Mutating a minibinder against a CBS domain-containing protein

The target was a CBS domain-containing protein from Eubacteriales.

Target sequence: MNIFSILIPKHTLTYLNANDPLDQAVAFLLGATYTAIPVVDDQGRYVGIASEGDFLRAVMEHGRENLAKYKVADIVNKDEGAKVLNTVEKDEIMERILDRNFLCVVDDRDCFIGIITRKSIILYLKN

Starting binder sequence: EESFEEIKERLLEILRRLRREGRRPELRNFTRKERRDFFRILFEAPEEKRKETLKEYLKAFEAAQ

Predicted starting complex, target first:
Amino acid sequence: MNIFSILIPKHTLTYLNANDPLDQAVAFLLGATYTAIPVVDDQGRYVGIASEGDFLRAVMEHGRENLAKYKVADIVNKDEGAKVLNTVEKDEIMERILDRNFLCVVDDRDCFIGIITRKSIILYLKN
Amino acid sequence: EESFEEIKERLLEILRRLRREGRRPELRNFTRKERRDFFRILFEAPEEKRKETLKEYLKAFEAAQ
């Protein structure tokens, strides 16, 4: 299996920068297809995943009016289990995707290049 | 009778527990519209007229965990 056959590329996705203010990031979350959003740094390297629950906690703890004072970096989860290298083997992909909606794909410099979803795998296998 | 602050505190308590357990909040039982409404009520300043709706969403959220 060629990983690029199932990769949903970075340029087609909504993702966040770790330095984005939380109030701006909430708007992206409300428009997103997934319950969690990949987070990268200024160099495009994988930082982690920010989920609806992370934003919910921030709103409840700090108040909506105070979110601009915080950044995505303050709530992001590193979540190494969601990250795979672009050289990952099919069997590992199939194991990892059982517990997750998607996997974040990085290159050998830890730069985020896209995601793999259950849907993208199913569509590949169906054909 | 439960105030808005008591409802918010119950939600925060659930979120803290899930974090301690390493679990993510689950919203599988919500339609896309219900998710948006739930988060809009919580992210905007809550109004008393939305309290009963928030109670219903909180019950559904608790049941999904």
């Amino acid at each position: 299996m060629n990983i690029f056959s199932i990769l949903i590329p970075k340029h087609t996705l909504t993702y966040l920068n770790a330095n984005d203010p939380l109030d701006q990031a909430v708007a992206f979350l409300l428009g997103a297809t997934y319950t969690a959003i990949p987070v990268v740094d200024d160099q495009g390297r994988y930082v982690g995943i920010a989920s609806e629950g992370d934003f919910l906690r921030a709103v409840m703890e700090h108040g909506r009016e105070n979110l601009a004072k915080y950044k995505v970096a303050d709530i992001v989860n590193k979540d190494e289990g969601a990250k795979v290298l672009n050289t990952v083997e099919k069997d590992e992909i199939m194991e990892r995707i059982l517990d997750r909606n998607f996997l974040c794909v990085v290159d050998d410099r830890d730069c985020f290049i896209g995601i793999i979803t259950r849907k993208s795998i199913i569509l590949y296998l169906k054909n | 009778e439960e105030s808005f602050e008591e409802i918010k505190e119950r939600l925060l308590e659930i979120l803290r527990r899930l974090r301690r357990e390493g679990r993510r909040p689950e919203l599988r039982n919500f339609t896309r519209k219900e998710r948006r409404d739930f988060f809009r009520i919580l992210f905007e300043a809550p109004e008393e007229k939305r309290k009963e709706t928030l109670k219903e969403y909180l019950k559904a959220f608790e049941a999904a965990q």

All structures and outcomes described here were computed, with each design judged at its predicted interface, and none was measured.

The first trial made S3→T near the binder's N-terminus. The starting design had no reliable placement on the target, so S3 had no identifiable partners. Predicted affinity was about the same. The added methyl group left the placement unresolved, and the starting design remained the best design so far.

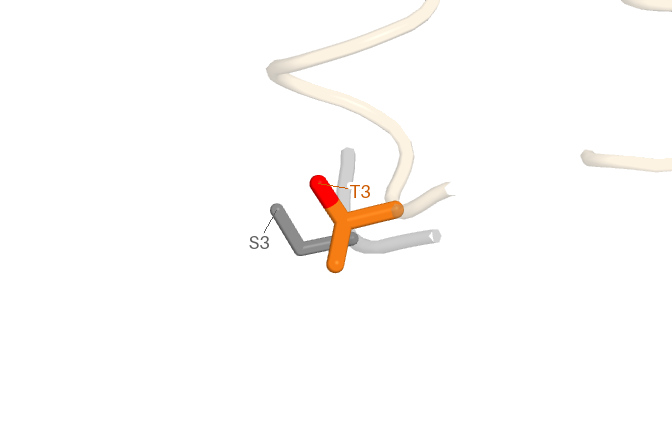
S3→T, with no target residue in range; close-ups show the old side chain in gray, the new one in orange and target residues in blue. Each close-up shows one of several predicted models, with close polar atoms joined by dashes; the text follows the consensus of the predictions, so the two can differ.

The second trial, E44→D, shortened an acidic loop residue whose contacts were likewise unknown. The variant came out about level in the prediction. With the same charge on a shorter side chain it still had no settled position, and the mutation was dropped.

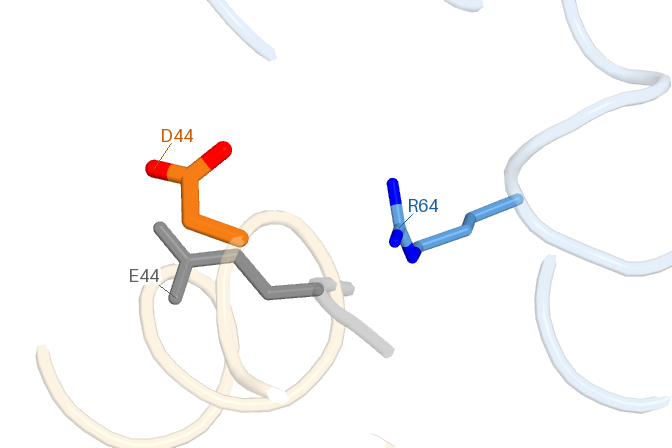
E44→D, shown with target R64.

Next, R19→Q removed a positive charge from an unplaced residue in the binder's first helix. Predicted affinity hardly moved. The binding arrangement stayed uncertain, and arginine was retained.

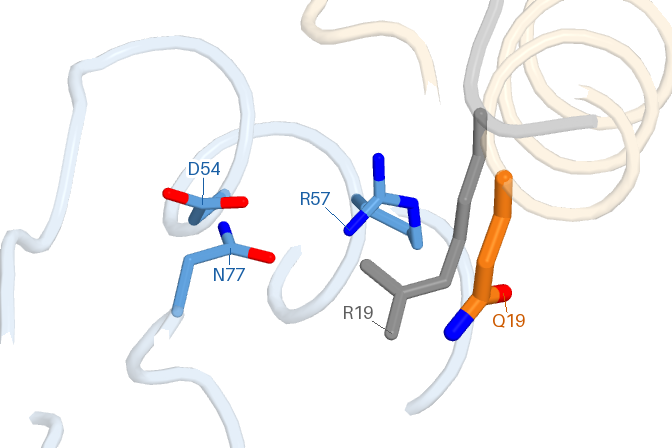
R19→Q, shown with target D54, R57 and N77.

L27→R put a charge in place of a hydrophobic residue, also without known partners, in the loop between the first and second helices. The prediction showed no real change. Arginine gave the binder no definite site, so leucine stayed.

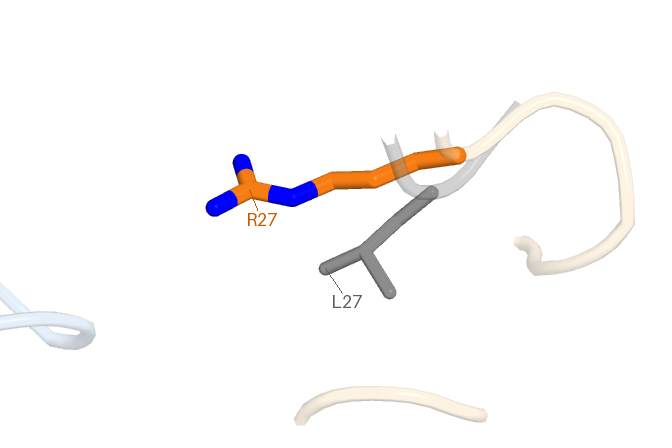
L27→R, with the old binder laid onto the new pose and no target residue in range.

In the second helix, R35→N replaced a long, charged side chain of undetermined contacts with a short, neutral one. This variant came out behind in the prediction and was discarded. Neither version docked convincingly, so no particular contact could account for the loss.

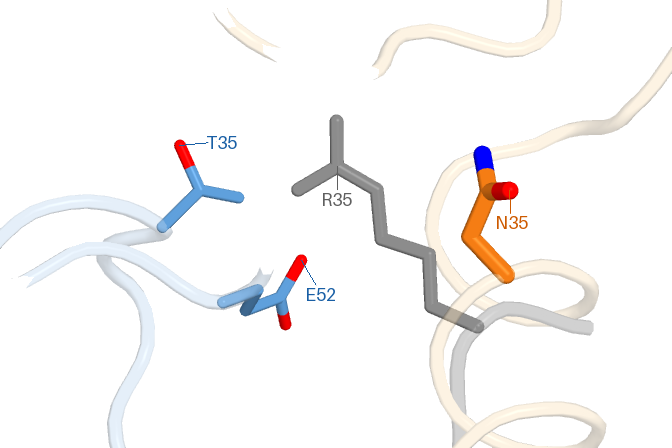
R35→N, shown with target T35 and E52.

L11→E introduced an acid into the first helix, where the leucine had no assignable partner. Predicted affinity was lower, and leucine was kept. The complex remained ill defined, but a charge may have been unsuitable at a position that would otherwise be buried.

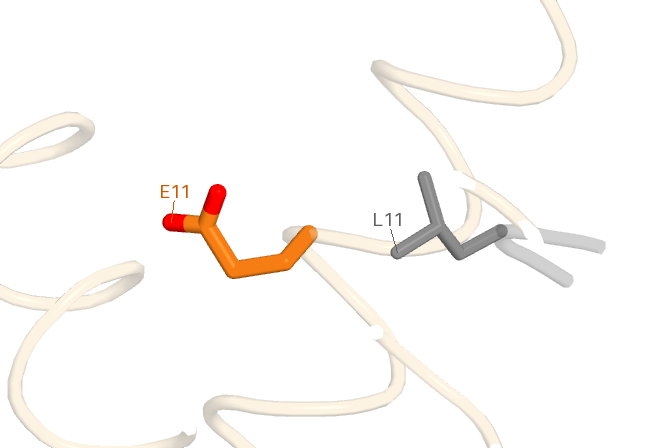
L11→E, with the old binder laid onto the new pose and no target residue in range.

One helical turn along, L15→E made the same exchange at another leucine with unresolved contacts. It too fell behind the starting design in the prediction and was set aside. No dependable interface emerged, although the two results together suggested that this face of the helix needed to stay hydrophobic.

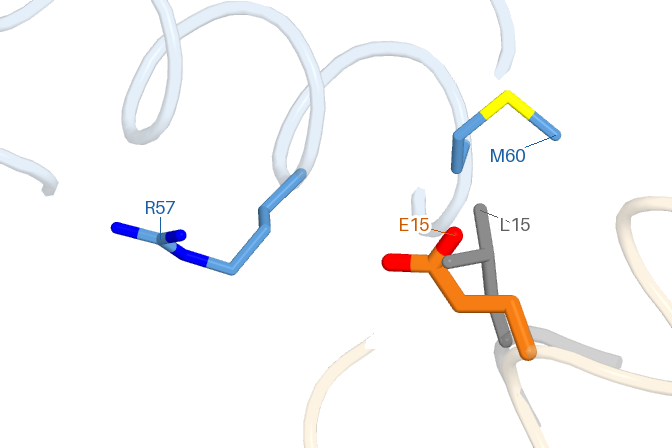
L15→E, with the old binder laid onto the new pose, shown with target R57 and M60.

L12→V kept hydrophobic character at a neighboring position, again of unknown contacts. The mutation lowered predicted affinity and was not kept. Docking was still uncertain; valine's shorter reach or its weaker preference for helices could have been responsible.

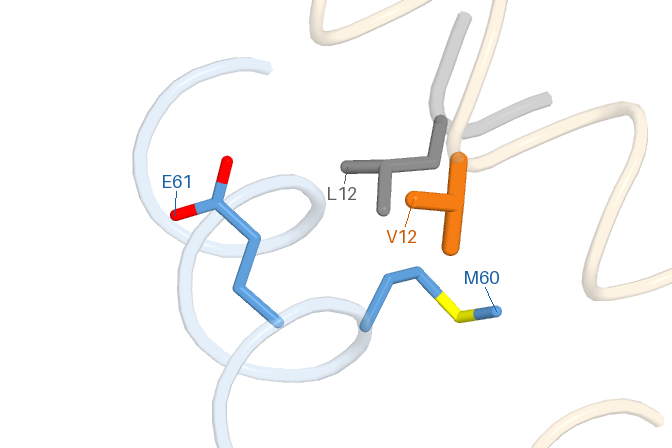
L12→V, shown with target M60 and E61.

L42→V applied that substitution to the second helix, where the leucine's partners were also undefined. The starting design came out ahead in the prediction and stayed the best design so far. The variant had no firm placement, and the same drawbacks of valine may have applied.

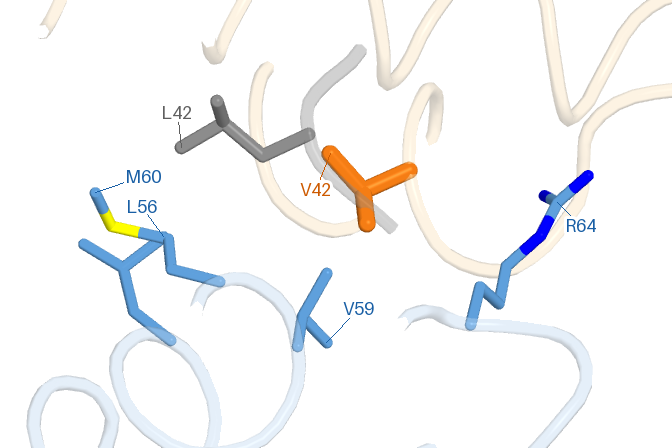
L42→V, shown with target L56, V59, M60 and R64.

E26→Q exchanged an acid in the connecting loop, with no established partners, for its neutral amide. Predicted affinity was much higher, and this became the best design so far. The binder now took a defined position, yet Q26 made no consistent contact with the target, so direct contacts did not explain the gain. Removing the charge may have altered the loop's shape or eased its approach to acidic target residues.

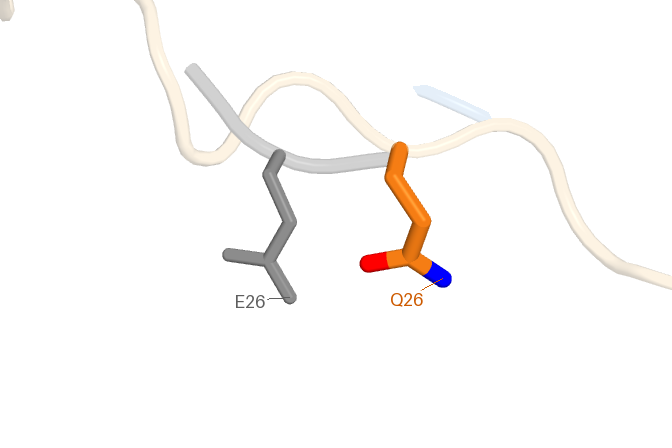
E26→Q, with no target residue in range.

On that new background, F39→L changed a second-helix residue that lay against target L30, E52, F55 and L56. The variant came out far ahead in the prediction and was carried forward as the best design so far. Leucine kept target L30, F55 and L56, left E52 and reached V26 and V59, giving it wholly hydrophobic partners. The binder also shifted. Its L27 met target G53 and L56, and its R24 moved close to the similarly charged target R57, while its K8 lost target M60 and its L12 lost M60 and E61. Leucine probably fitted this nonpolar patch better than the bulky ring, though the shift may also have contributed.

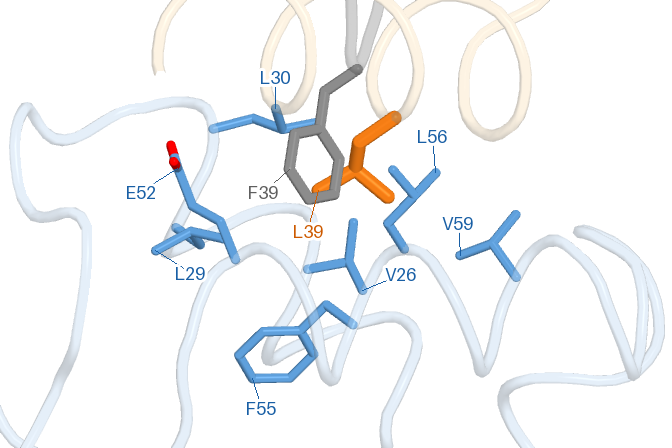
F39→L, shown with target V26, L29, L30, E52, F55, L56 and V59.

R36→S shortened a second-helix arginine that hydrogen-bonded to the target backbone at L29, A32 and Y34 and lay against target E52 in a salt bridge. Predicted affinity fell steeply, and arginine was retained. Serine only grazed target L30, A32 and E52. Contacts elsewhere rearranged, with binder L12 regaining target M60 but binder L27 leaving R57 and binder R35 leaving L56. Arginine's reach and multiple hydrogen-bond donors likely let it engage backbone carbonyls and an acid together, which serine could not do.

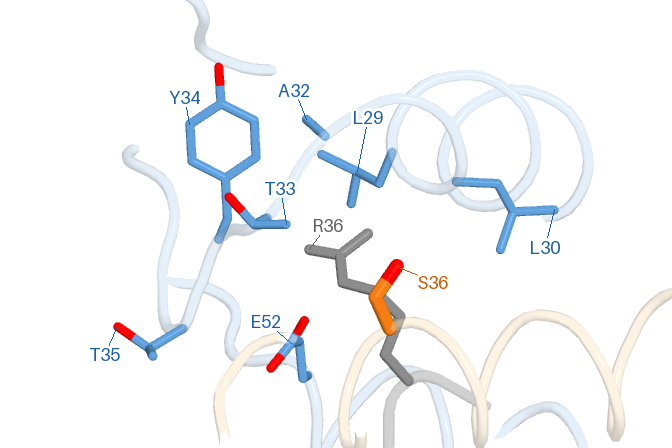
R36→S, shown with target L29, L30, A32, T33, Y34, T35 and E52.

R40→E reversed the charge one turn further along, where arginine rested on target L30 and hydrogen-bonded to its backbone. The variant finished far behind the best design so far in the prediction and was dropped. Glutamate made only a glancing contact with L30, and again binder L27 lost target R57 and binder R35 lost L56. A carboxylate cannot donate a hydrogen bond to a backbone carbonyl, which probably explained part of the loss.

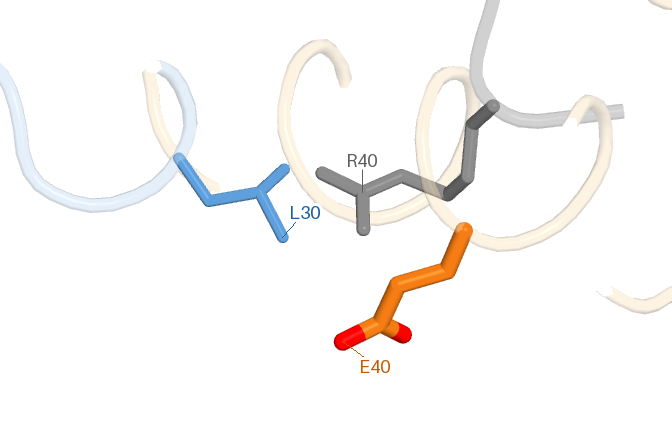
R40→E, shown with target L30.

In the connecting loop, P25→D replaced a proline that sat against target R57 and hydrogen-bonded to it through the binder's backbone. Predicted affinity was much lower, so proline stayed. The variant could no longer be placed reliably. Although aspartate could in principle pair with R57, the proline ring probably mattered more, offering a contact surface and holding the loop in shape.

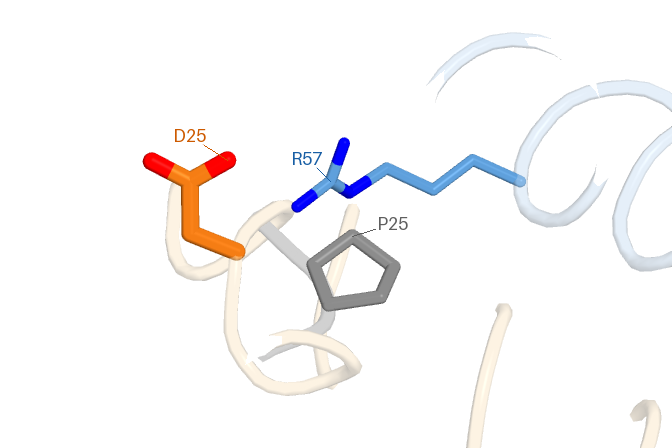
P25→D, with the variant laid onto the earlier design's pose, shown with target R57.

F4→W enlarged an aromatic residue in the first helix that had no regular contact with the target. It came out ahead in the prediction and joined E26→Q/F39→L in the best design so far. Tryptophan also stayed clear of the target, leaving the gain unexplained by its contacts. Better packing within the binder was one possibility.

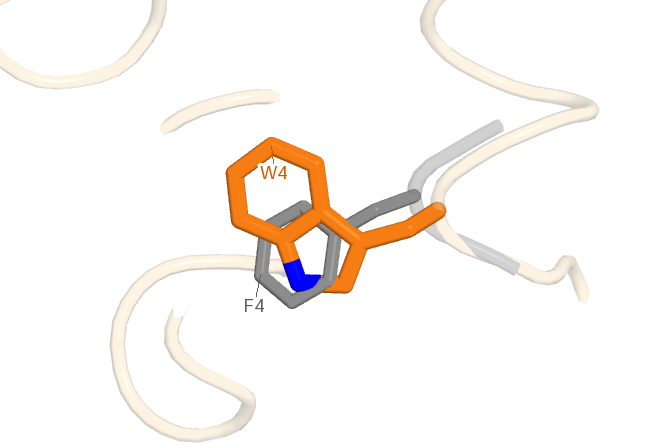
F4→W, with the old binder laid onto the new pose and no target residue in range.

L39→A trimmed the leucine that now nestled among target V26, L30, F55 and L56. Predicted affinity dropped sharply, and leucine was kept. With alanine, the binder lost its defined position. Taken with the phenylalanine result, this suggested a requirement for fit: a methyl group was too small to fill the patch, and an aromatic ring filled it less well than leucine.

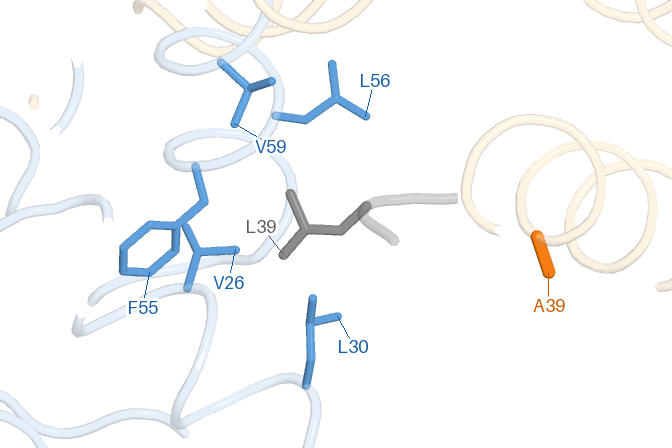
L39→A, with the variant laid onto the earlier design's pose, shown with target V26, L30, F55, L56 and V59.

R24→L changed a loop arginine that formed a salt bridge with target D54, hydrogen-bonded to the backbone of I75 and leaned on N77. The prediction put this variant far behind, and it was discarded. No trustworthy docking arrangement remained. Leucine could supply neither the charge nor the hydrogen bond, so the loop had probably lost a polar anchor.

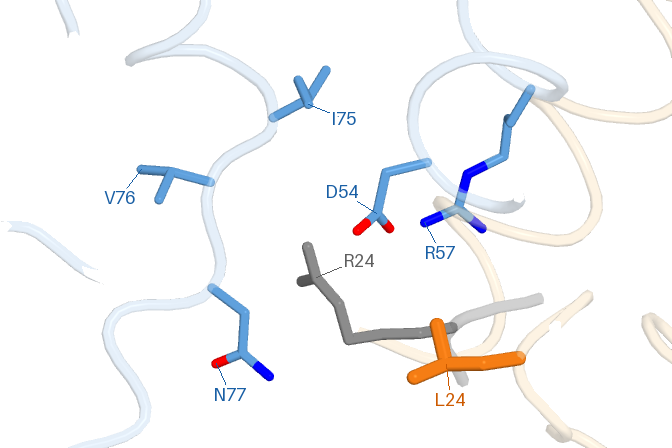
R24→L, with the variant laid onto the earlier design's pose, shown with target D54, R57, I75, V76 and N77.

The best design overall carried F4→W/E26→Q/F39→L. It came out far ahead of the starting design in the prediction and had a well-defined modelled interface.

Final binder sequence: EESWEEIKERLLEILRRLRREGRRPQLRNFTRKERRDFLRILFEAPEEKRKETLKEYLKAFEAAQ

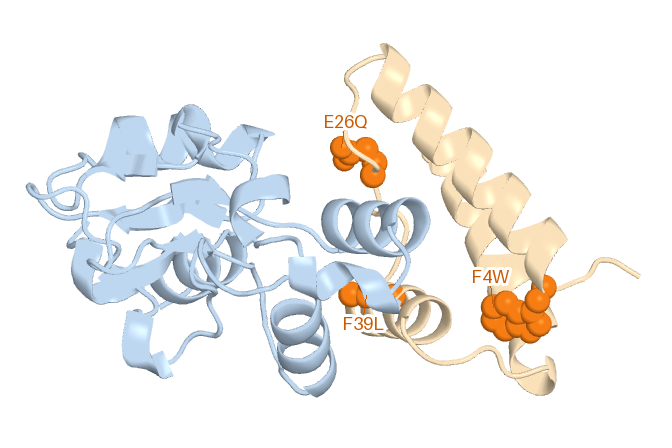
The final complex, with the target in pale blue, the binder in pale orange and the side chains changed from the start as orange spheres.

For this target, the predictions favored a hydrophobic center bordered by polar anchors. Binder position 39 was best served by leucine, set against target V26, L30, F55 and L56, with F43 extending the coverage to D23, R64 and L67. Binder L11, L12, L15, F38 and L42 together covered target L56 and M60. Glutamate at 11 or 15 and valine at 12 or 42 were disfavored, although they were tried only before the binder had a defined position.

At the border, the predictions favored arginine at binder position 24 for target D54 and the I75 backbone, and at 36 and 40 for the backbone at A32 and L30. Binder R35 supplied the salt bridge to target E52 in the final model. The connecting loop did best with proline at 25, against target G53 and R57, and neutral glutamine at 26. Both Q26 and W4 were favored without steady contact of their own. The changes to avoid, by these predictions, were an acid at 25, 26 or 40, a very small or aromatic side chain at 39, and any of the tested replacements that stripped the anchoring arginines of their reach and positive charge.